Target, a CoA-binding domain-containing protein from Chloroflexota: MDIMEASEREQLLRIYAETRTIAVVGASADESKAAHQVPRYLQSQGYRILPVNPRGGELFGEPAFSSLAEIDVPVDVVEVFRPAQEAPEIARQAIAIGAKVLWLQLGIISEEARRVAEAAGLVVVMNRCMGATHGLLDLGPGPRAPIDSR

Starting design, a 93-residue minibinder: MDAIDREPGLTEAERREMRARYERLKSLVDRALEASKREGDYREVIPILRLIAKIAEKKAKRVKNPVLSRMQYAYAKMVLQEAERLEAARAAQ

In silico complex, binder last:
Amino acid sequence: MDIMEASEREQLLRIYAETRTIAVVGASADESKAAHQVPRYLQSQGYRILPVNPRGGELFGEPAFSSLAEIDVPVDVVEVFRPAQEAPEIARQAIAIGAKVLWLQLGIISEEARRVAEAAGLVVVMNRCMGATHGLLDLGPGPRAPIDSR
Amino acid sequence: MDAIDREPGLTEAERREMRARYERLKSLVDRALEASKREGDYREVIPILRLIAKIAEKKAKRVKNPVLSRMQYAYAKMVLQEAERLEAARAAQ
Repeated sequence: MDIMEASEREQLLRIYAETRTIAVVGASADESKAAHQVPRYLQSQGYRILPVNPRGGELFGEPAFSSLAEIDVPVDVVEVFRPAQEAPEIARQAIAIGAKVLWLQLGIISEEARRVAEAAGLVVVMNRCMGATHGLLDLGPGPRAPIDSR
Repeated sequence: MDAIDREPGLTEAERREMRARYERLKSLVDRALEASKREGDYREVIPILRLIAKIAEKKAKRVKNPVLSRMQYAYAKMVLQEAERLEAARAAQ
């Protein structure tokens, strides 16, 4: 059972309130996967999604970055859809590009990645779905101006 | 950073951009160094500083203004030198 404590809820609310841009490591073109469905949902809520896929291409109607290092705009959250074994290196990259949050998706747990990122001042969320948590908190569109008015 | 303010050939907008690039890089380095002080071990900070330097070097290659590119390269080298200094200091223990 996944019970959300009041302090955790407040931290999660702060993350969403301060987030504009989300880099998604392991974003997928396969519409049946969470690595596609979750970023697509967050994009529909007004967050800017920067897909990171080593093979390049286009995802969600945007060019994909081959790596986090290629992103040349500020990133608030690095959202990870990669095996836990890769998480510590992704944490180091998130630190190096100045991200504020490292978010390991549902089923992804790495205590090493958490230690590395938290030591550098990042907030770490593990083993949670960022899209589902957005819905659970009953949040409206992200910090951008509402897009659905037009 | 007096060198940015004294560099000839930069517009005021370019000087602001270069200053912002320096401050962003310094902020990343400062945060990494502060984390290492809390842990008492430079093991994690050295690879992070090397990565910061590598990314800064890559960004310098994409900067079209050659003066701004040269300054960004200089900043990247400074970060790498700090990583090398810390690695040498750690090895001496």

The target site had a hydrophobic middle (Ile95, Ala96, Ile97, Val116, Ala119, Ala120), flanked by Arg92, Glu112, Ala69, Glu70 and loops containing Asp72, Gly98, Ala99 and Leu122. The binder faced it with helix 2 (positions 24 to 39 at the interface) and helix 3 (positions 44 to 62). All structures and binding effects here were computed, not measured.

## Mutant 1

R24N/L28I was predicted to destabilize the complex greatly. Binder Arg24 had hydrogen-bonded to the backbone of target Ile97, while Leu28 grazed the target nearby. The mutant had no reliable pose, perhaps because asparagine lacks arginine's reach.

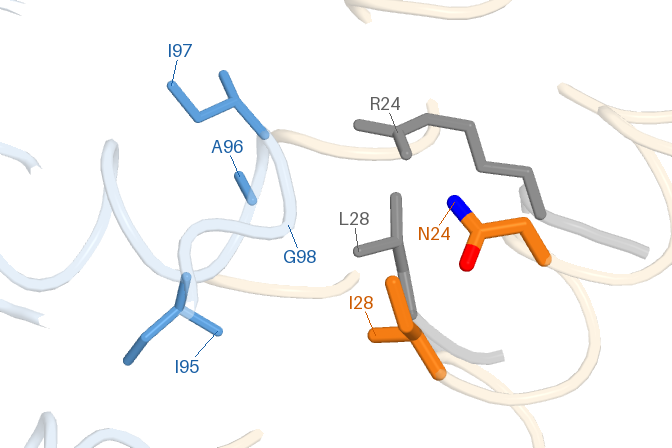
R24N/L28I overlaid on the earlier pose near target Ile95 to Gly98, with old side chains gray, new ones orange and target residues blue. These views use one predicted model apiece and draw its polar contacts as dashes; a bond that most other predictions lack is treated as absent in the text.

## Mutant 2

With S27R/L28I, predicted binding was weaker. Binder Ser27 had made no lasting target contact, and the mutant could not be placed confidently. Both mutants so far shared Ile28, so its branching near the backbone may have fitted poorly, though it was never tested alone.

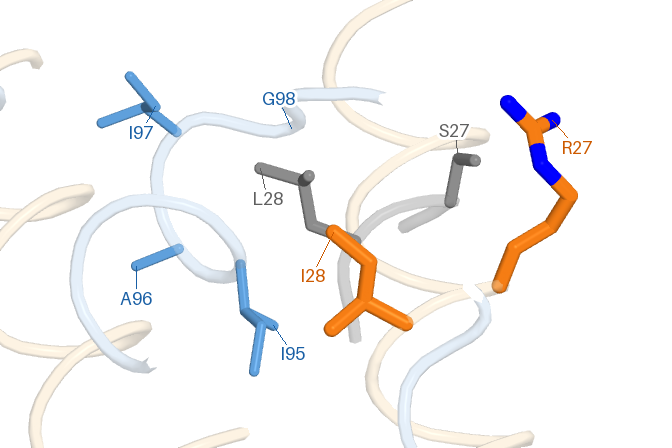
S27R/L28I near target Ile95 to Gly98.

## Mutant 3

E44D/K59R left predicted binding about the same. Shortening binder Glu44 removed its salt bridge with target Arg92 and its packing on Val116, but also an unfavorable approach to Glu112. Arg59 gained a hydrogen bond to the target's Ile71 backbone, while binder Ala35 and Arg38 lost contacts with Ala119. Gains and losses may have cancelled.

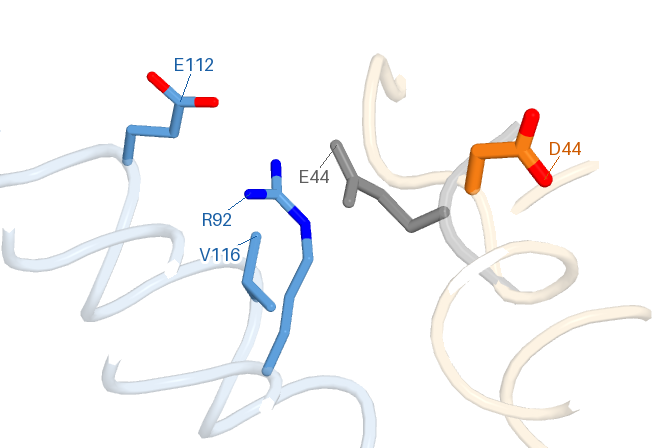
E44D with target Arg92, Glu112 and Val116.

## Mutant 4

R24K/R31K was expected to reduce affinity. Binder Arg24 had bonded to the target backbone, and Arg31 had brushed Ala120. The lysines kept the charge but gave no dependable pose, suggesting that arginine's shape or extra hydrogen-bond donors mattered.

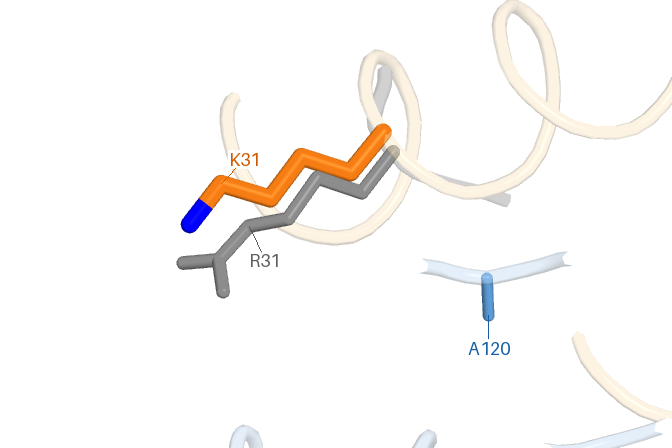
R31K beside target Ala120.

## Mutant 5

R31Y/L51K was far less likely to bind, by the model. Binder Leu51 had packed against target Arg92, Gln93 and Ala96, where a lysine would put like charge near Arg92. That or the bulky tyrosine could explain why no convincing pose emerged.

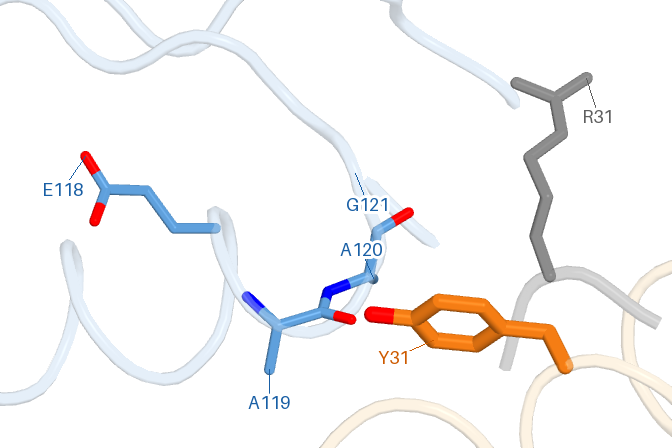
R31Y overlaid on the earlier pose near target Glu118 to Gly121.

## Mutant 6

The modelled interaction got much weaker with I48E/K58R, and the pose became uncertain. Binder Ile48 had rested on target Arg92 and Ile95, and Lys58 had paired with Glu70. Arginine preserved that charge, so a carboxylate at the hydrophobic contact seemed the likelier problem.

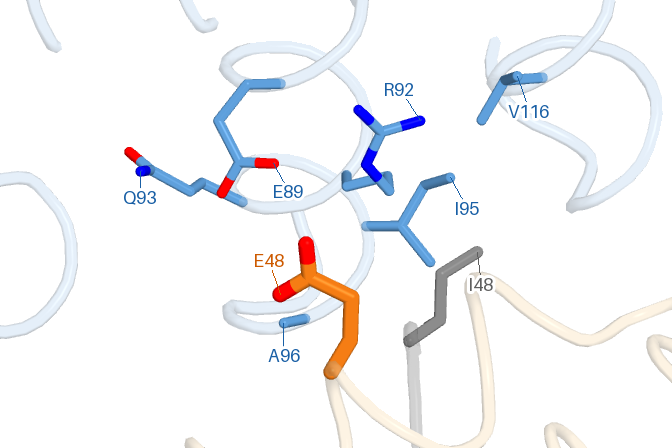
I48E overlaid on the earlier pose near target Arg92, Ile95 and Ala96.

## Mutant 7

R31N/K59R was predicted to stabilize the complex greatly. Where binder Arg31 had only skimmed target Ala120, Asn31 packed on it and hydrogen-bonded to its backbone. Arg59 only grazed Asp72. Binder Arg38 lost its bond to Ala119, but Arg24 now bonded to the backbone of target Gly98 and Ala99. The compact amide may have helped seat helix 2, although its effect was not isolated. Both replacements were carried forward in the best design so far.

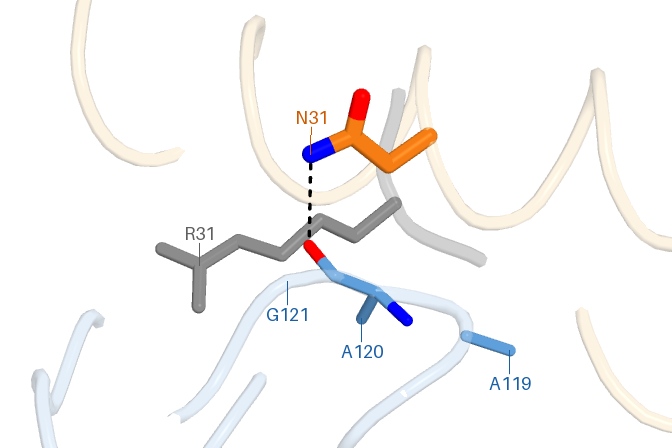
R31N near target Ala119 to Gly121, with the old binder overlaid on the new pose.

## Mutant 8

For R24W/R59S, predicted binding was far weaker, with no trustworthy pose. Binder Arg24 had donated hydrogen bonds to the target's Gly98–Ala99 loop, which a rigid indole with one donor probably could not reproduce. Ser59 gave up only a marginal contact with target Asp72.

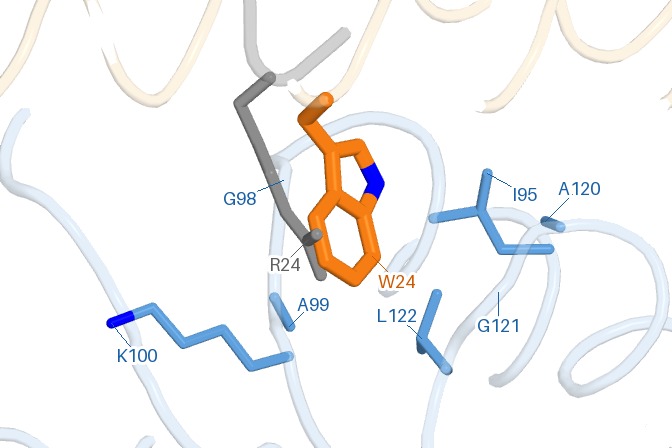
R24W near target Gly98, Ala99, Lys100 and Leu122.

## Mutant 9

N31R/I55V was expected to reduce affinity sharply. The restored binder Arg31 bonded to the backbone of target Ala119 and Ala120, and Val55 packed on Ala96 and Ile97 instead of Ala69 and Ala96. However, binder Leu25 lost its packing on Ala96, and Leu28 on Gly98 and Leu122. An extra hydrogen bond apparently could not make up for a looser helix 2.

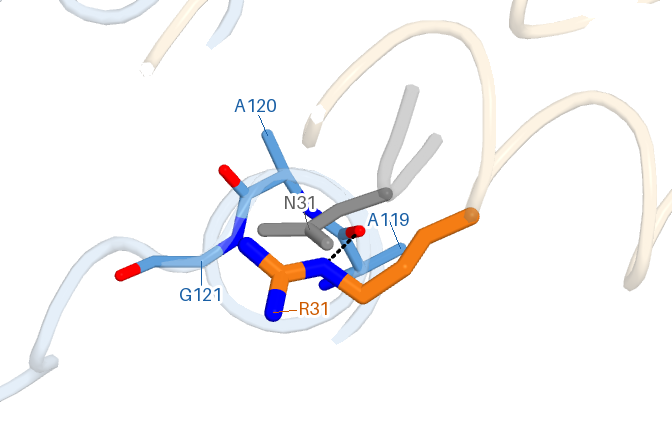
N31R near target Ala119 to Gly121.

## Mutant 10

S27N/I55L made the modelled interaction much weaker. Binder Asn27 found no stable contact, and Leu55 only brushed target Ala69 and Ala96, on which isoleucine had packed. Binder Arg24 also lost both loop hydrogen bonds, so small changes in shape seemed to affect both helices.

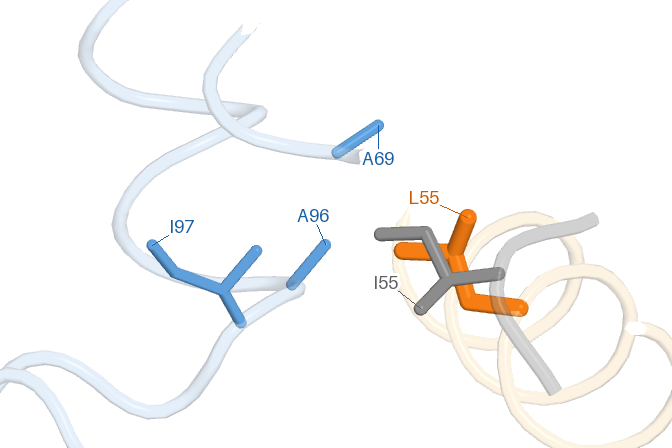
I55L with target Ala69, Ala96 and Ile97.

## Mutant 11

E44D/I55V was expected to enhance affinity. Binder Glu44 had by now paired with target Arg115. Asp44 paired with Arg92 instead and packed on Val116, though it remained near Glu112. Val55 kept the Ala69 contact but not Ala96, and binder Lys58 gained packing on Ala69 and Glu70, while Arg24 lost its packing on Lys100.

Each replacement had appeared before without a predicted gain, so their value seemed to depend on the surrounding residues. Both were kept in the best design so far.

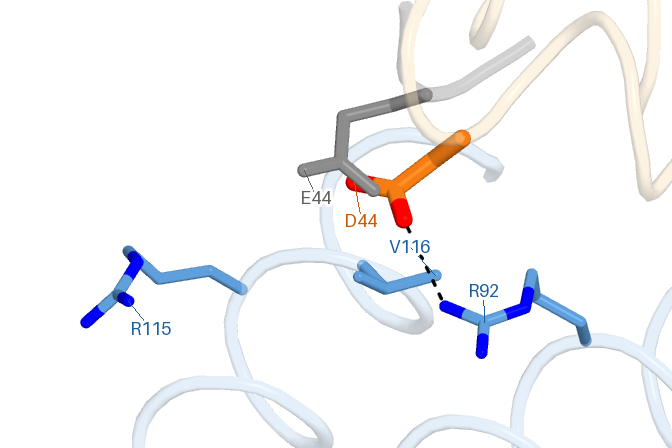
E44D with target Arg92, Arg115 and Val116.

## Mutant 12

R24Q/A35R was much less likely to bind, by the model. Binder Gln24 bonded to the backbone of target Ile95 instead of Gly98 and Ala99, and Arg35, like alanine, hardly reached Ala119. Binder Leu28 lost its packing on Ile95, Gly98 and Leu122, which probably outweighed new contacts from Leu51 and Arg59.

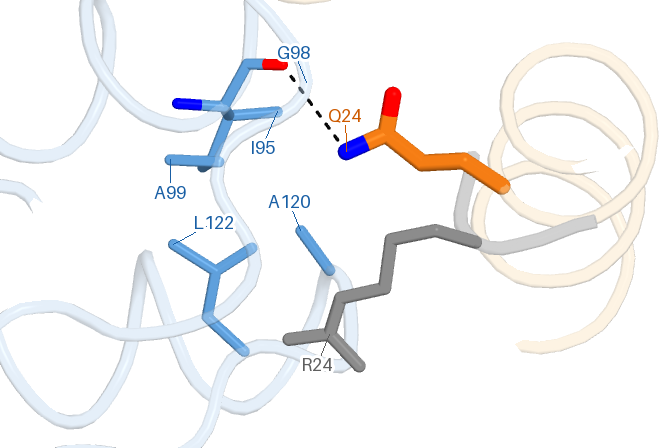
R24Q near target Ile95, Gly98 and Ala99, with the old binder overlaid on the new pose.

## Mutant 13

I52V/R59E was predicted to destabilize the complex severely, leaving no reliable pose. Binder Ile52 had packed on target Ala96, and Arg59 had by now bonded to the Asp72 backbone. Valine offered less packing surface, and glutamate could not donate that bond and may have been repelled by Asp72.

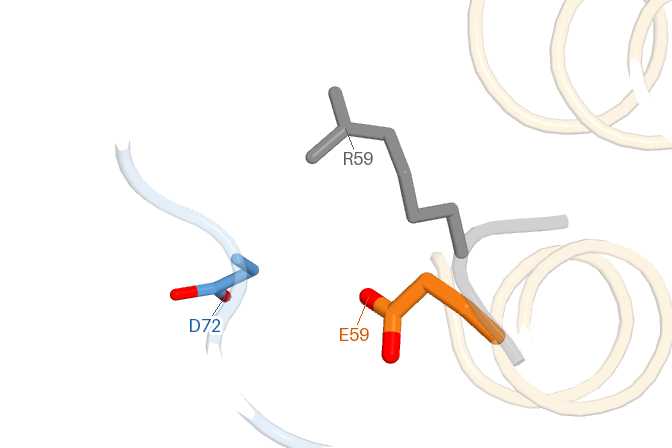
R59E overlaid on the earlier pose beside target Asp72.

## Mutant 14

With D44L/K58E, predicted binding was far weaker. Binder Asp44 and Lys58 had formed salt bridges with target Arg92 and Glu70. Leucine could not form the first, and glutamate would repel the partner of the second, plausibly explaining why the pose became uncertain.

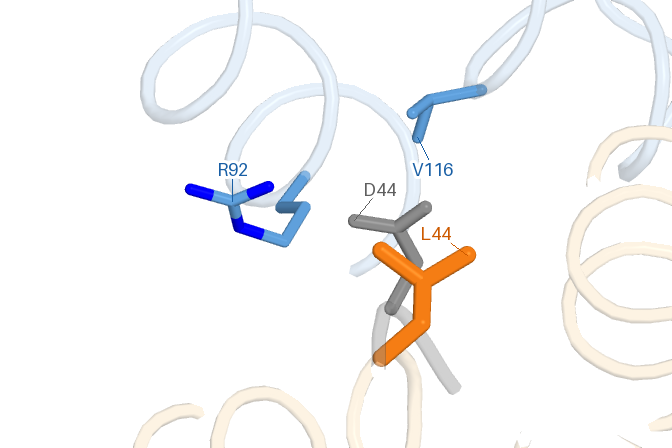
D44L overlaid on the earlier pose near target Arg92 and Val116.

## Mutant 15

The modelled interaction got much weaker with R24K/L51M. Binder Met51 kept leucine's contacts and added target Ala96, and helix 3 gained other packing. But Lys24 lost the loop hydrogen bonds, Asn31 its bond to target Ala120, and Asp44 its bridge to Arg92. The added packing seemed a poor trade for these polar anchors.

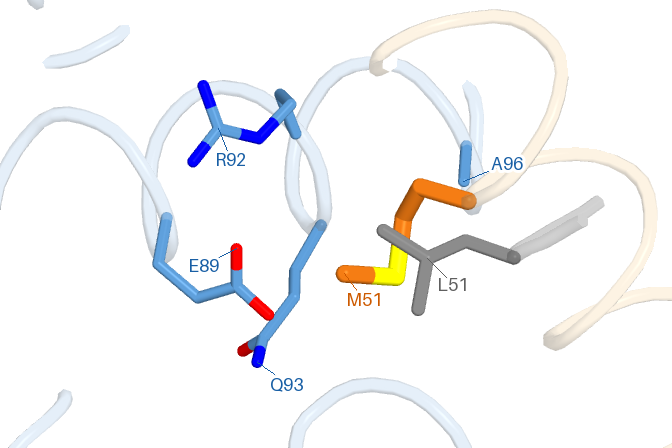
L51M with target Glu89, Arg92, Gln93 and Ala96.

## Mutant 16

L28F/R59Q was expected to reduce affinity greatly, and the mutant could not be placed with confidence. Binder Leu28 had nestled against target Ile95, Gly98 and Leu122, a space perhaps too tight for a ring. Glutamine also lacked the reach and charge of Arg59 near target Asp72.

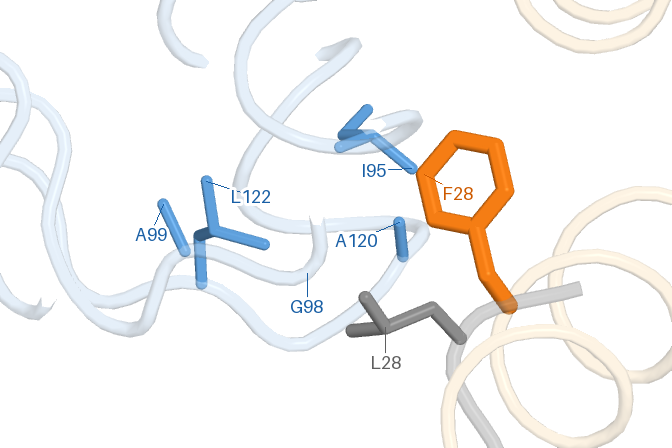
L28F overlaid on the earlier pose near target Ile95, Gly98 and Leu122.

## Mutant 17

N31A/D44E was far less likely to bind, by the model. Binder Ala31 had no side-chain donor for target Ala120, and Glu44 paired with Arg115 instead of Arg92. The pose shifted, and although binder Leu51 and Arg59 gained contacts, Leu28 again lost its hydrophobic seat.

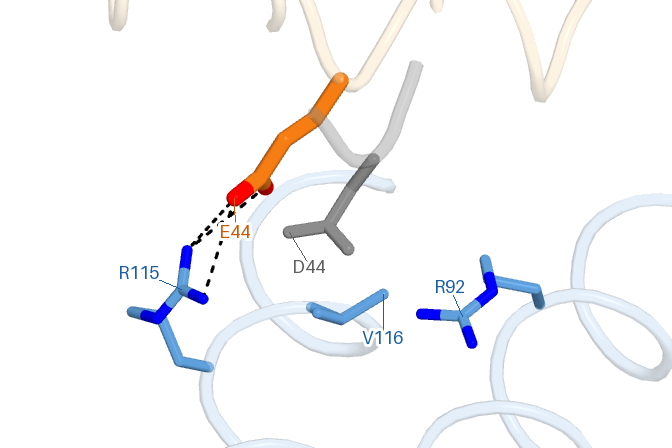
D44E with target Arg92, Arg115 and Val116.

## Mutant 18

A32W/V55Y was predicted to destabilize the complex greatly. Binder Ala32 had lain just off target Ala119 and Ala120, and Val55 had packed on Ala69. No credible pose remained, possibly because these shallow surfaces left no room for large rings.

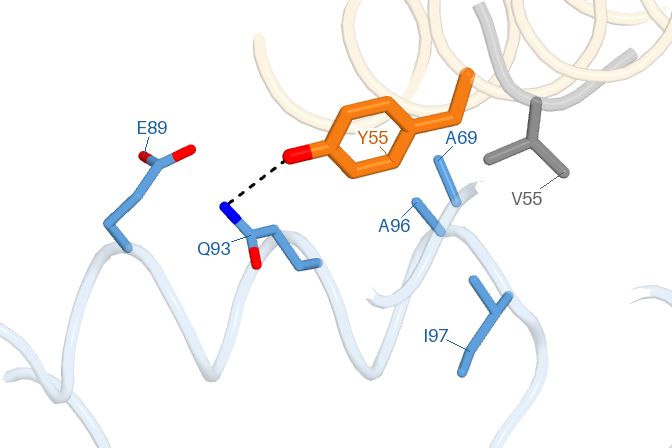
V55Y near target Ala69, Ala96 and Ile97.

## The final design

Mutant 11 was the best overall, carrying R31N/E44D/I55V/K59R. It had a confidently modelled interface and far stronger predicted binding than the start.

Final sequence: MDAIDREPGLTEAERREMRARYERLKSLVDNALEASKREGDYRDVIPILRLIAKVAEKRAKRVKNPVLSRMQYAYAKMVLQEAERLEAARAAQ

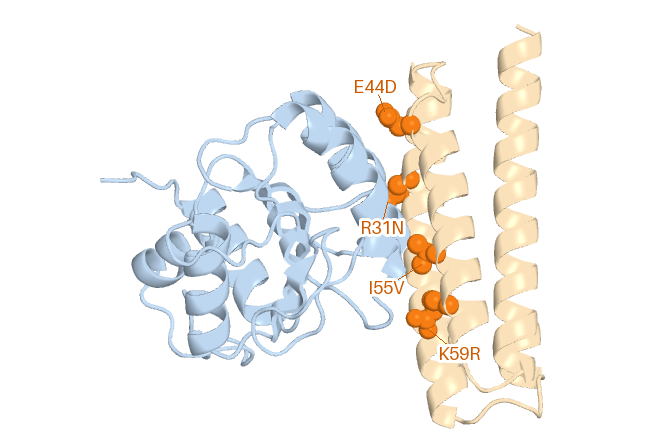
The final complex, with the target pale blue, the binder pale orange and side chains that differ from the start as orange spheres.

## What the target wants

On binder helix 2, the predictions favored arginine at 24 to bond with the target's Gly98–Ala99 backbone, and a compact amide at 31 for Ala120. They also favored leucines at 25, against Ala96, and at 28, against Ile95, Gly98 and Leu122.

On helix 3, they favored an aliphatic face of Pro47, Ile48, Leu51, Ile52 and Val55 over target Arg92, Gln93, Ile95, Ala96 and Ala69. Complementary charges bordered it, with binder Asp44 facing Arg92, and Lys58, Arg59 and Arg62 facing Glu70 and Asp72.

The predictions argued against replacing Arg24, even with lysine, and against aromatic rings at 28, 31, 32 or 55, charges at 48 or 51, and acids at 58 or 59. Because replacements always came in pairs, these preferences for single positions remain inferences.